# Mutating a minibinder against an ArpU family regulator

The target is an ArpU family phage transcriptional regulator from Lentilactobacillus hilgardii.

Target: MSTETINHQINQGATIKKAKQFLKEYDSWHLTTLRLRQASQIRVLSPVEEKQLAKASFECQVRQKTLDVMRETDDVSSLLADLLRWRYLCHWTVPKICQQLADKYQLGYLSERTYMRYQNHAILNFAILCPIDLLIQKN

Starting binder: SESIEEKLEKIVDRAFEQFFKAHESLLSNPDPDPGELRKAKKAFKQGFDKAIEEVLEYYQKLQ

Structure prediction before any mutation:
Amino acid sequence: MSTETINHQINQGATIKKAKQFLKEYDSWHLTTLRLRQASQIRVLSPVEEKQLAKASFECQVRQKTLDVMRETDDVSSLLADLLRWRYLCHWTVPKICQQLADKYQLGYLSERTYMRYQNHAILNFAILCPIDLLIQKN
Amino acid sequence: SESIEEKLEKIVDRAFEQFFKAHESLLSNPDPDPGELRKAKKAFKQGFDKAIEEVLEYYQKLQ
């Protein structure tokens, strides 16, 4: 009966590090889908290439759909999903994200310190919701 | 004919729908049990790996 079960059993710092790397890998998977999709339009893909395309496509989709779920949960989660999409999928700069979040969610001014706190919360929420296991347990 | 990516998108949509429906109370809990989370995610990975194999077999047979 602990309202702190996940916080006491999960290494939040390690989980954030793992989930952040998982989000950063979107670019590599996305590039792979573009390359193989282009190749498939001019030749037949080998069985190895078909497996590579399916895997890369899944990796892109699992990240996107997890953010979609976050966006659909509530207003706070929607803000956190926008932050992650803009940072890791769209590659916006932190100042640009801060301005857009402040405008969209009526926040006035969003400091870099507050942004970092939001980013950490967003990554943790992503790691909890993502069907891929990104959680790191405490020793 | 449907591309591998289009077929995969439908399979992923269905898998996501099933995952969140089957674990609704766990995933909406503000303090979910990490052991139950990992168990649910292990089951997702196992089911999805099987679905990927079926998609790849389907496209191999089209050749």

All structures and outcomes here are computed predictions, not measurements, and real binding may differ.

## Glutamate 9 to serine, phenylalanine 19 to valine, phenylalanine 20 to leucine, aspartate 31 to valine

Binder Glu9 touches target Gln61, the phenylalanines cover target Val69, Leu129 and Pro131, and Asp31 hydrogen-bonds to the target backbone at Thr5 and Ile6. How do these mutations alter recognition?

Prediction: Recognition worsens greatly, with no reliable pose. Shrinking two aromatic side chains may contribute.

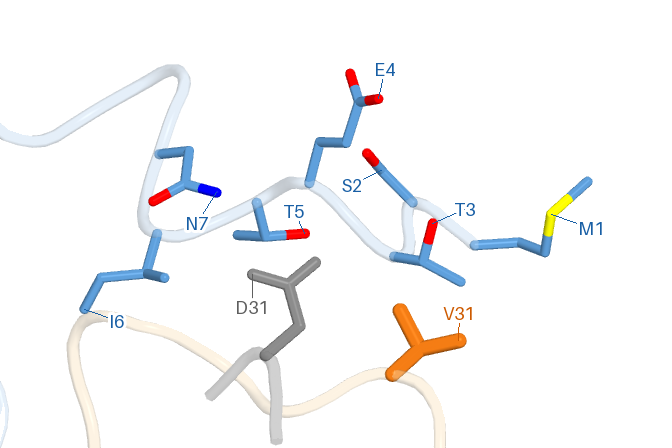
Aspartate 31 (gray) to valine (orange), overlaid on the earlier pose near target Thr5 and Ile6 (blue). These views use one predicted model apiece and draw its polar contacts as dashes; the text counts only contacts that most of the models share.

## Glutamate 9 to serine, valine 12 to phenylalanine, leucine 27 to methionine, proline 34 to leucine

The original residues touch target Gln61, Lys65, Leu129 and the stretch around Ile6. Do these mutations push affinity up or down?

Prediction: Up, and this variant becomes the running best. In a shifted pose, Phe12 meets target Phe58, Met27 and Leu34 both reach target Ile6, and Ser9 has no lasting contact. Added hydrophobic packing may help, though no mutation earns individual credit.

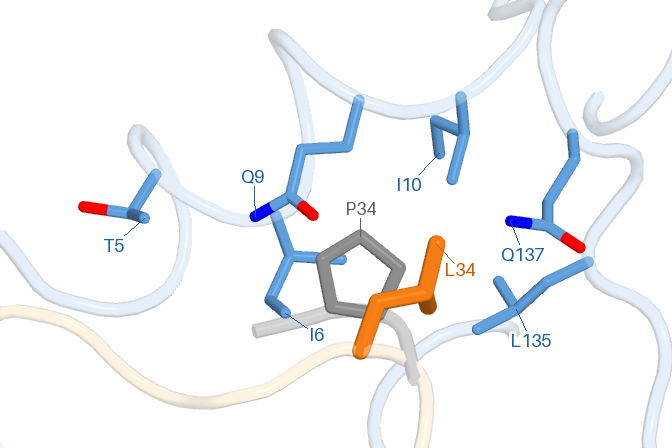
Proline 34 to leucine, near target Ile6, Gln9, Ile10 and Gln137.

## Lysine 61 to alanine

Binder Lys61 has no consistent target partner. Does binding get worse or better?

Prediction: Most likely neither. Alanine also lacks a partner, suggesting this position lies outside the interface.

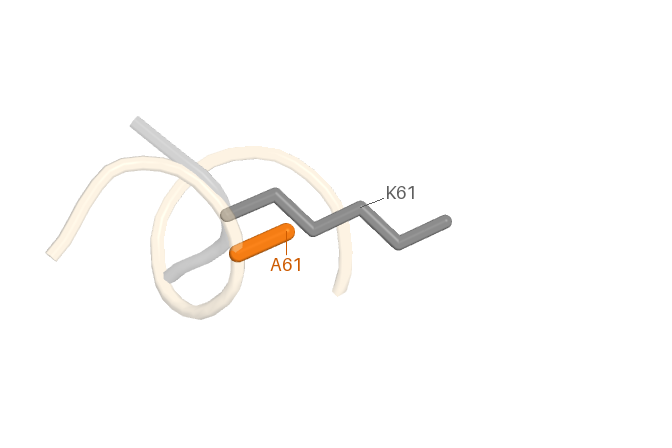
Lysine 61 to alanine, with no target residue nearby.

## Histidine 23 to phenylalanine

His23 hydrogen-bonds to the target's Ile128 backbone and touches its Leu129. Could phenylalanine cost some grip?

Prediction: No, the grip stays about as before. Packing against target Met1, Ile128 and Leu129 may offset the lost bond.

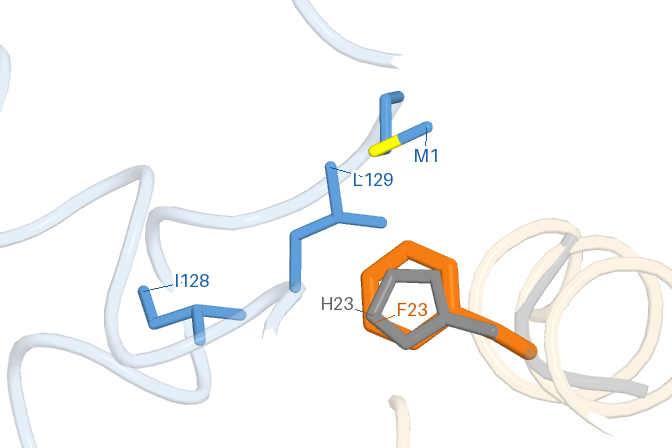
Histidine 23 to phenylalanine, near target Met1, Ile128 and Leu129.

## Arginine 38 to alanine

Arg38 forms a salt bridge with target Asp133 and hydrogen bonds with target Leu135 and Gln137. Is binding lower or higher with alanine?

Prediction: Essentially the same. Alanine only grazes Asp133, so those polar bonds apparently add little, perhaps because water competes for them.

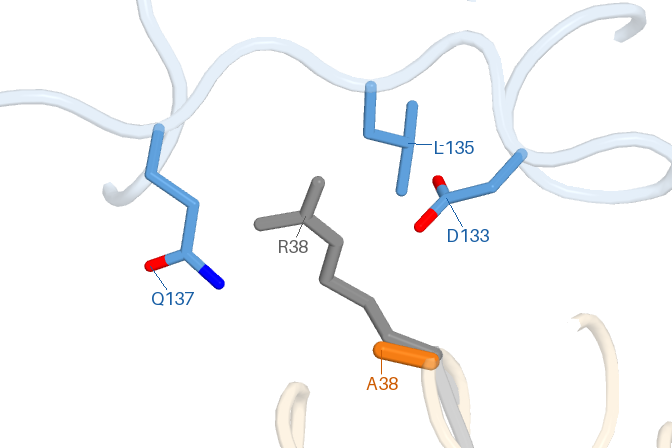
Arginine 38 to alanine, near target Asp133, Leu135 and Gln137.

## Isoleucine 4 to methionine, glutamate 5 to alanine, leucine 34 to arginine, phenylalanine 44 to arginine

Ile4 touches target Glu50, Glu5 pairs with target Arg37, Leu34 packs around target Ile6, and Phe44 meets target Phe58 and Pro131. Will these mutations hurt the interaction?

Prediction: Yes, severely, and no dependable pose emerges. Two charges on largely hydrophobic patches are a plausible cause.

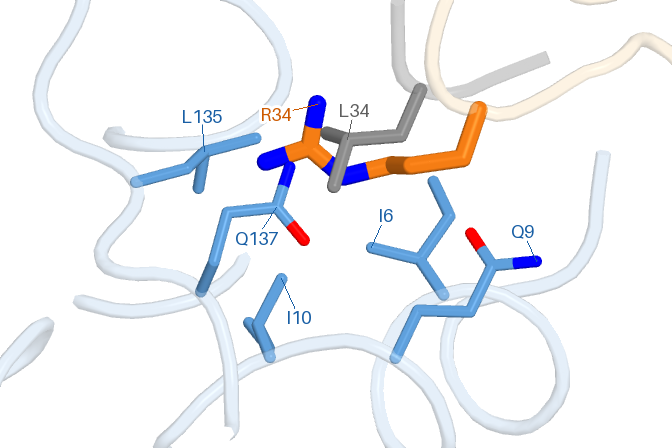
Leucine 34 to arginine, near target Ile6 and Ile10.

## Leucine 34 to threonine, arginine 38 to lysine, leucine 56 to lysine, glutamine 60 to phenylalanine

Their target partners include, respectively, Ile6, Asp133, Lys51 and, faintly, Pro47. How does recognition change?

Prediction: It worsens. Lys38 keeps the salt bridge and Phe60 adds packing, but Thr34 leaves target Ile6 and Ile10, while Lys56 approaches target Lys51. Lost hydrophobic contact and charge repulsion may both matter.

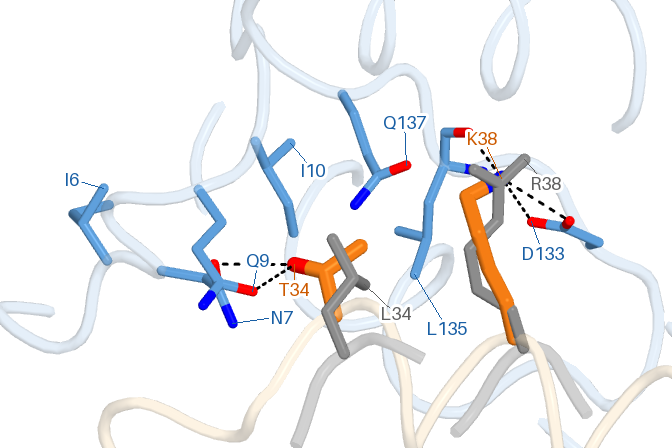
Leucine 34 to threonine and arginine 38 to lysine, near target Gln9 and Asp133.

## Phenylalanine 19 to isoleucine; leucine 37, arginine 38 and glutamine 60 to tyrosine

Phe19 covers target Cys130 and Pro131, Arg38 pairs with target Asp133, and the others make only glancing contact. Does affinity go up or down?

Prediction: Sharply down. The pose moves, and although all three tyrosines find contacts, Ile19 merely brushes target Leu129 and Pro131. Losing that ring may contribute.

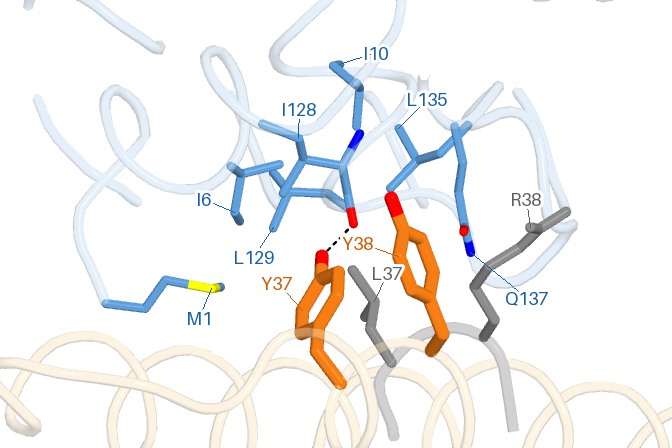
Leucine 37 and arginine 38 to tyrosine, near target Ile6, Ile128 and Leu135.

## Phenylalanine 12 to histidine, aspartate 13 to leucine, leucine 37 to arginine, arginine 38 to lysine

Phe12 meets target Phe58, Leu37 skims hydrophobic target residues, and Asp13 and Arg38 pair with target Lys65 and Asp133. Does binding get worse or better?

Prediction: Much worse, most likely. Without a trustworthy pose, contacts cannot explain why.

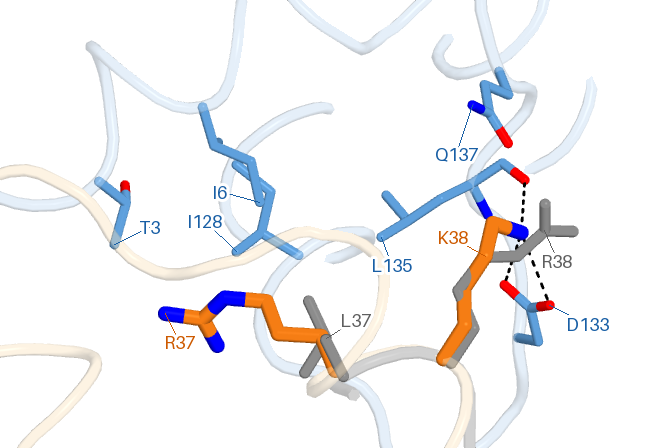
Leucine 37 to arginine and arginine 38 to lysine, near target Ile128 and Asp133.

## Histidine 23 to tryptophan

His23 contacts target Ile128 and Leu129. Could a larger ring loosen the grip?

Prediction: No, it holds much as before. Tryptophan keeps the backbone hydrogen bond and rests against both residues, suggesting spare room here.

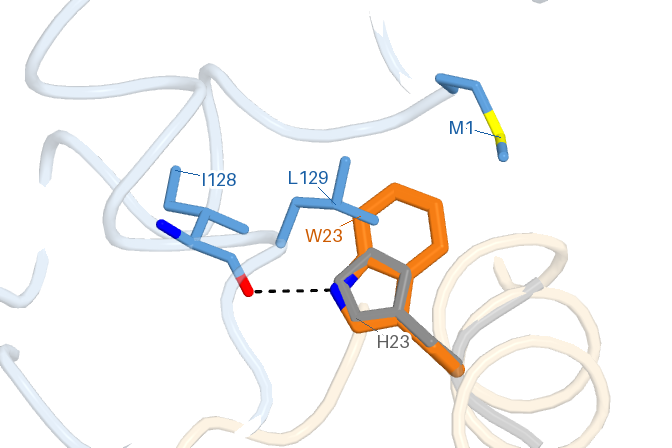
Histidine 23 to tryptophan, near target Ile128 and Leu129.

## Phenylalanine 12 to histidine, lysine 41 to tyrosine, phenylalanine 44 to serine, leucine 56 to glutamate

Both phenylalanines touch target Phe58, Leu56 meets target Glu50 and Lys51, and Lys41 hydrogen-bonds to the target backbone at Ala127, Ile128 and Cys130. Is binding lower or higher afterwards?

Prediction: Far lower. Of those bonds, Tyr41 retains only the one to Ile128, and Ser44 loses Phe58. Either loss could weaken the interface's centre.

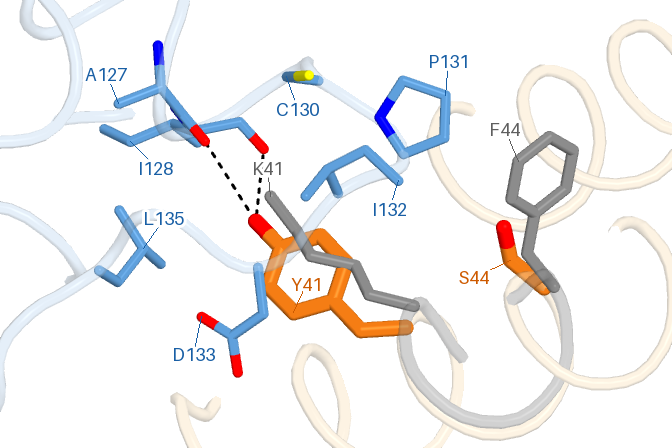
Lysine 41 to tyrosine and phenylalanine 44 to serine, near target Ile128 and Pro131.

## Phenylalanine 19 to tyrosine, asparagine 29 to aspartate, proline 32 to alanine, arginine 38 to glutamate

Phe19 covers target Cys130 and Pro131, Asn29 and Pro32 contact the target's N-terminus, and Arg38 pairs with target Asp133. Is this variant likely to hurt the interaction?

Prediction: No, it probably stays the same. Tyr19 hydrogen-bonds to the target backbone at Leu129 and Cys130, while Glu38 faces the like-charged Asp133. These effects may cancel or simply be small.

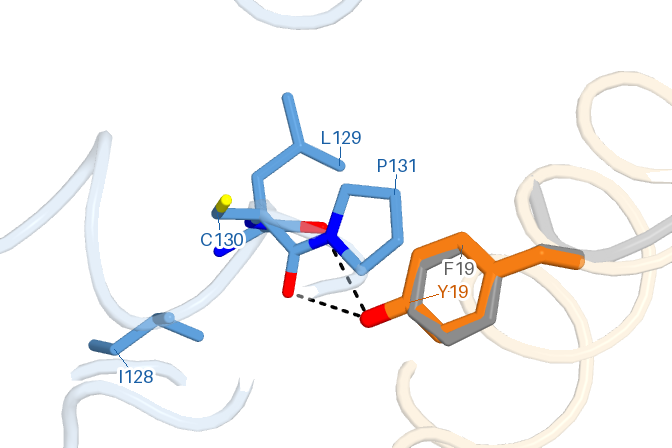
Phenylalanine 19 to tyrosine, near target Leu129, Cys130 and Pro131.

## Phenylalanine 19 to tryptophan

Phe19 rests on target Cys130 and Pro131. How does tryptophan alter recognition?

Prediction: Recognition improves, and Trp19 joins the running best. It keeps both contacts, adds target Leu129 and hydrogen-bonds to that residue's backbone. A broad ring bearing a donor probably suits this patch. Elsewhere, Phe12 gains target Gln61 and Val62, while Asp13 loses its salt bridge.

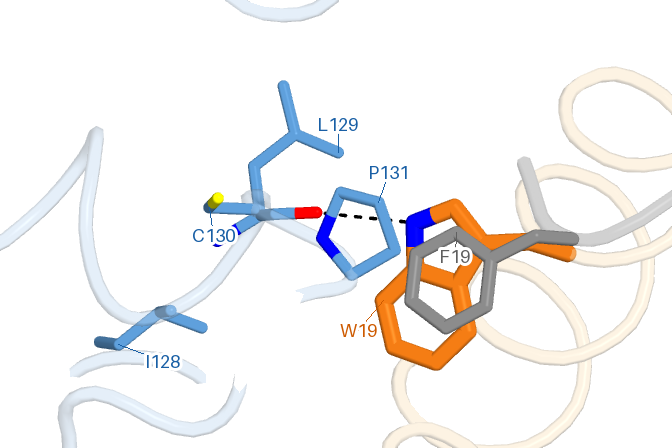
Phenylalanine 19 to tryptophan, near target Leu129, Cys130 and Pro131.

## Proline 32 to serine

Pro32, in the binder's loop, touches target Ser2, Thr5 and Ile6. Does serine push affinity up or down?

Prediction: Neither direction, it seems. Serine only grazes target Met1, but neighbouring backbone hydrogen bonds switch to Met1, possibly compensating.

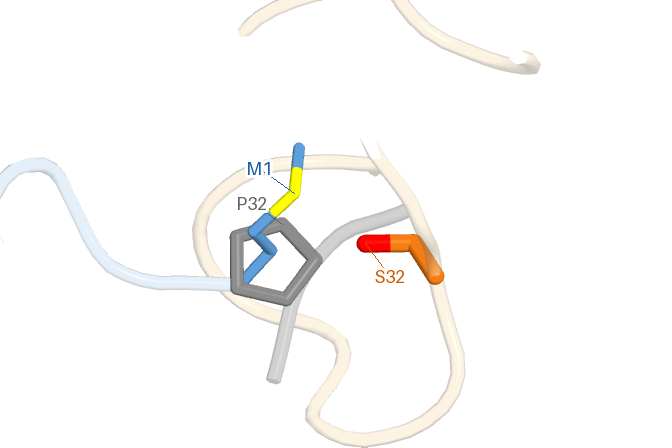
Proline 32 to serine, near target Met1, with the old binder overlaid on the new pose.

## Tryptophan 19 to methionine, proline 32 to tyrosine, arginine 38 to phenylalanine, phenylalanine 48 to tryptophan

Their target partners include, respectively, Leu129 through Pro131, Ile6, Asp133 and Phe58. Does binding get worse or better?

Prediction: Much worse, most likely. Trp48 still meets Phe58, but Met19 retains only Pro131. Since positions 32 and 38 tolerate other mutations, losing Trp19 is a plausible but unproven cause.

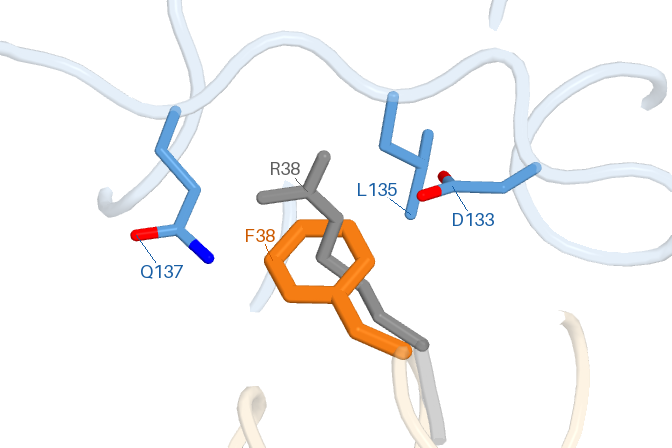
Arginine 38 to phenylalanine, near target Asp133, Leu135 and Gln137.

## Arginine 38 to alanine, alongside Trp19

Arg38 still bonds to target Asp133, Leu135 and Gln137. Could alanine now cost some grip?

Prediction: No, the grip stays about the same. Alanine hardly reaches Asp133, again suggesting a dispensable salt bridge.

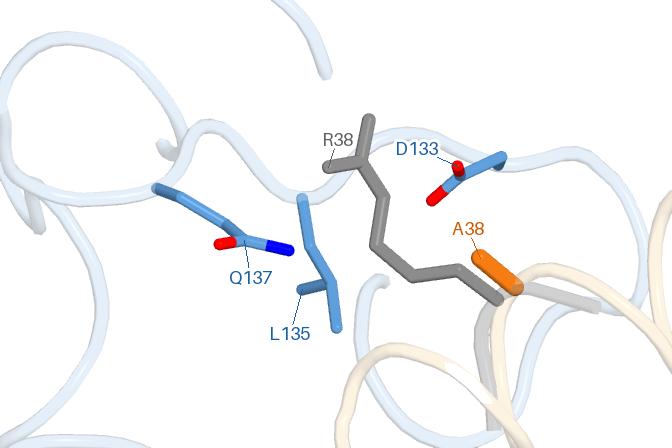
Arginine 38 to alanine, near target Asp133, Leu135 and Gln137.

## Isoleucine 4 to valine

Ile4, early in the first helix, lies against target Glu50. Is binding lower or higher with valine?

Prediction: Neither; essentially the same. The contact fades, so it probably contributes little.

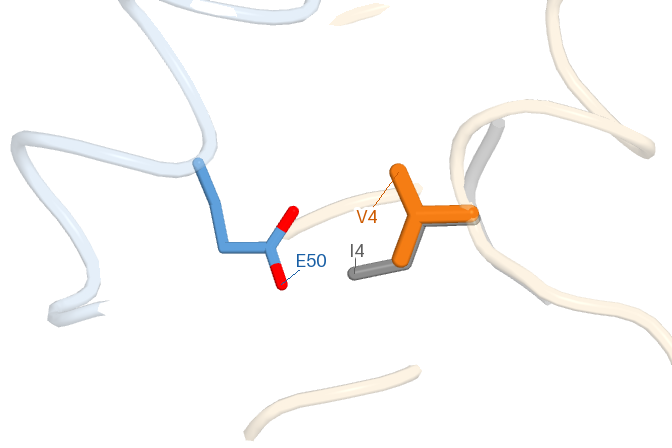
Isoleucine 4 to valine, near target Glu50.

## Proline 32 to alanine

Pro32 touches target Ser2, Thr5 and Ile6. Is alanine likely to hurt the interaction?

Prediction: No, it probably stays the same. As with serine, nearby backbone bonds move to target Met1, suggesting an adaptable region.

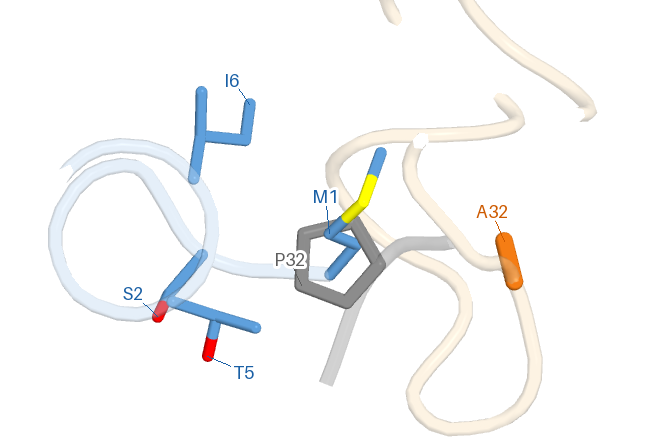
Proline 32 to alanine, near target Met1, Ser2, Thr5 and Ile6.

## Serine 9 to threonine

In the running best, Ser9 hydrogen-bonds to target Gln61. How does threonine alter recognition?

Prediction: Recognition is essentially unchanged. Threonine loses the bond, which therefore seems unimportant.

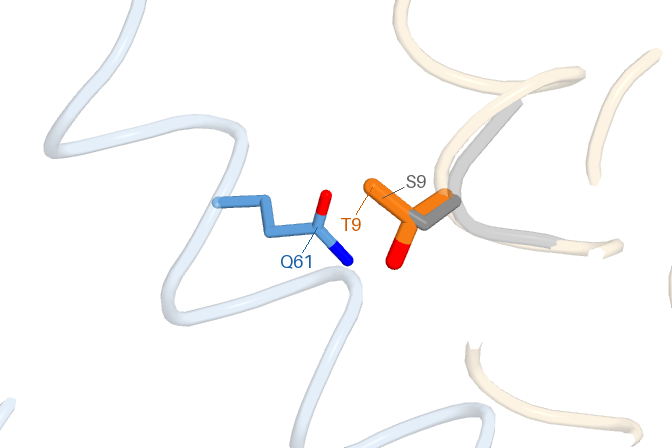
Serine 9 to threonine, near target Gln61.

## What does this target want from a binder?

The overall best design carries Ser9, Phe12, Trp19, Met27 and Leu34.

Final binder: SESIEEKLSKIFDRAFEQWFKAHESLMSNPDPDLGELRKAKKAFKQGFDKAIEEVLEYYQKLQ

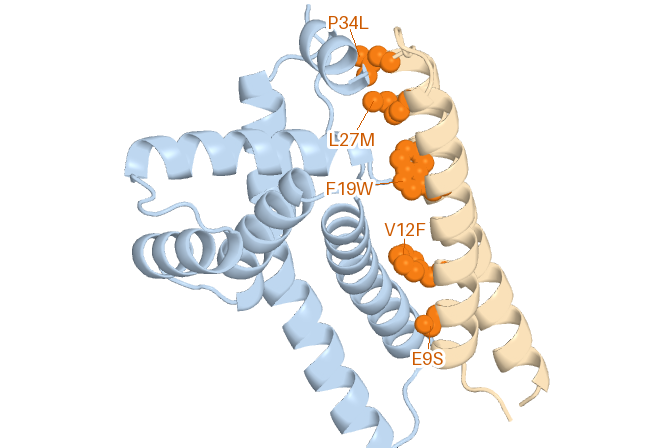
The final complex, with the target pale blue, the binder pale orange and mutated side chains as orange spheres.

The predictions favor an aromatic face, with binder Phe12, Phe16, Phe20, Phe44 and Phe48 covering the target's Phe58 to Val69 stretch and its Leu129 to Pro131 patch. The clearest single preference is tryptophan at binder position 19, combining broad packing with a backbone hydrogen bond. Evidence from combined mutations also supports Lys41 for bonding to the target backbone, and hydrophobic residues at 27 and 34 beside target Ile6.

Binder positions 4, 9, 23, 32, 38 and 61 tolerate the single mutations tried. The predictions disfavor combinations that remove the rings at 19 or 44, put polar residues at 12 or 34, or place a positive charge beside target Lys51.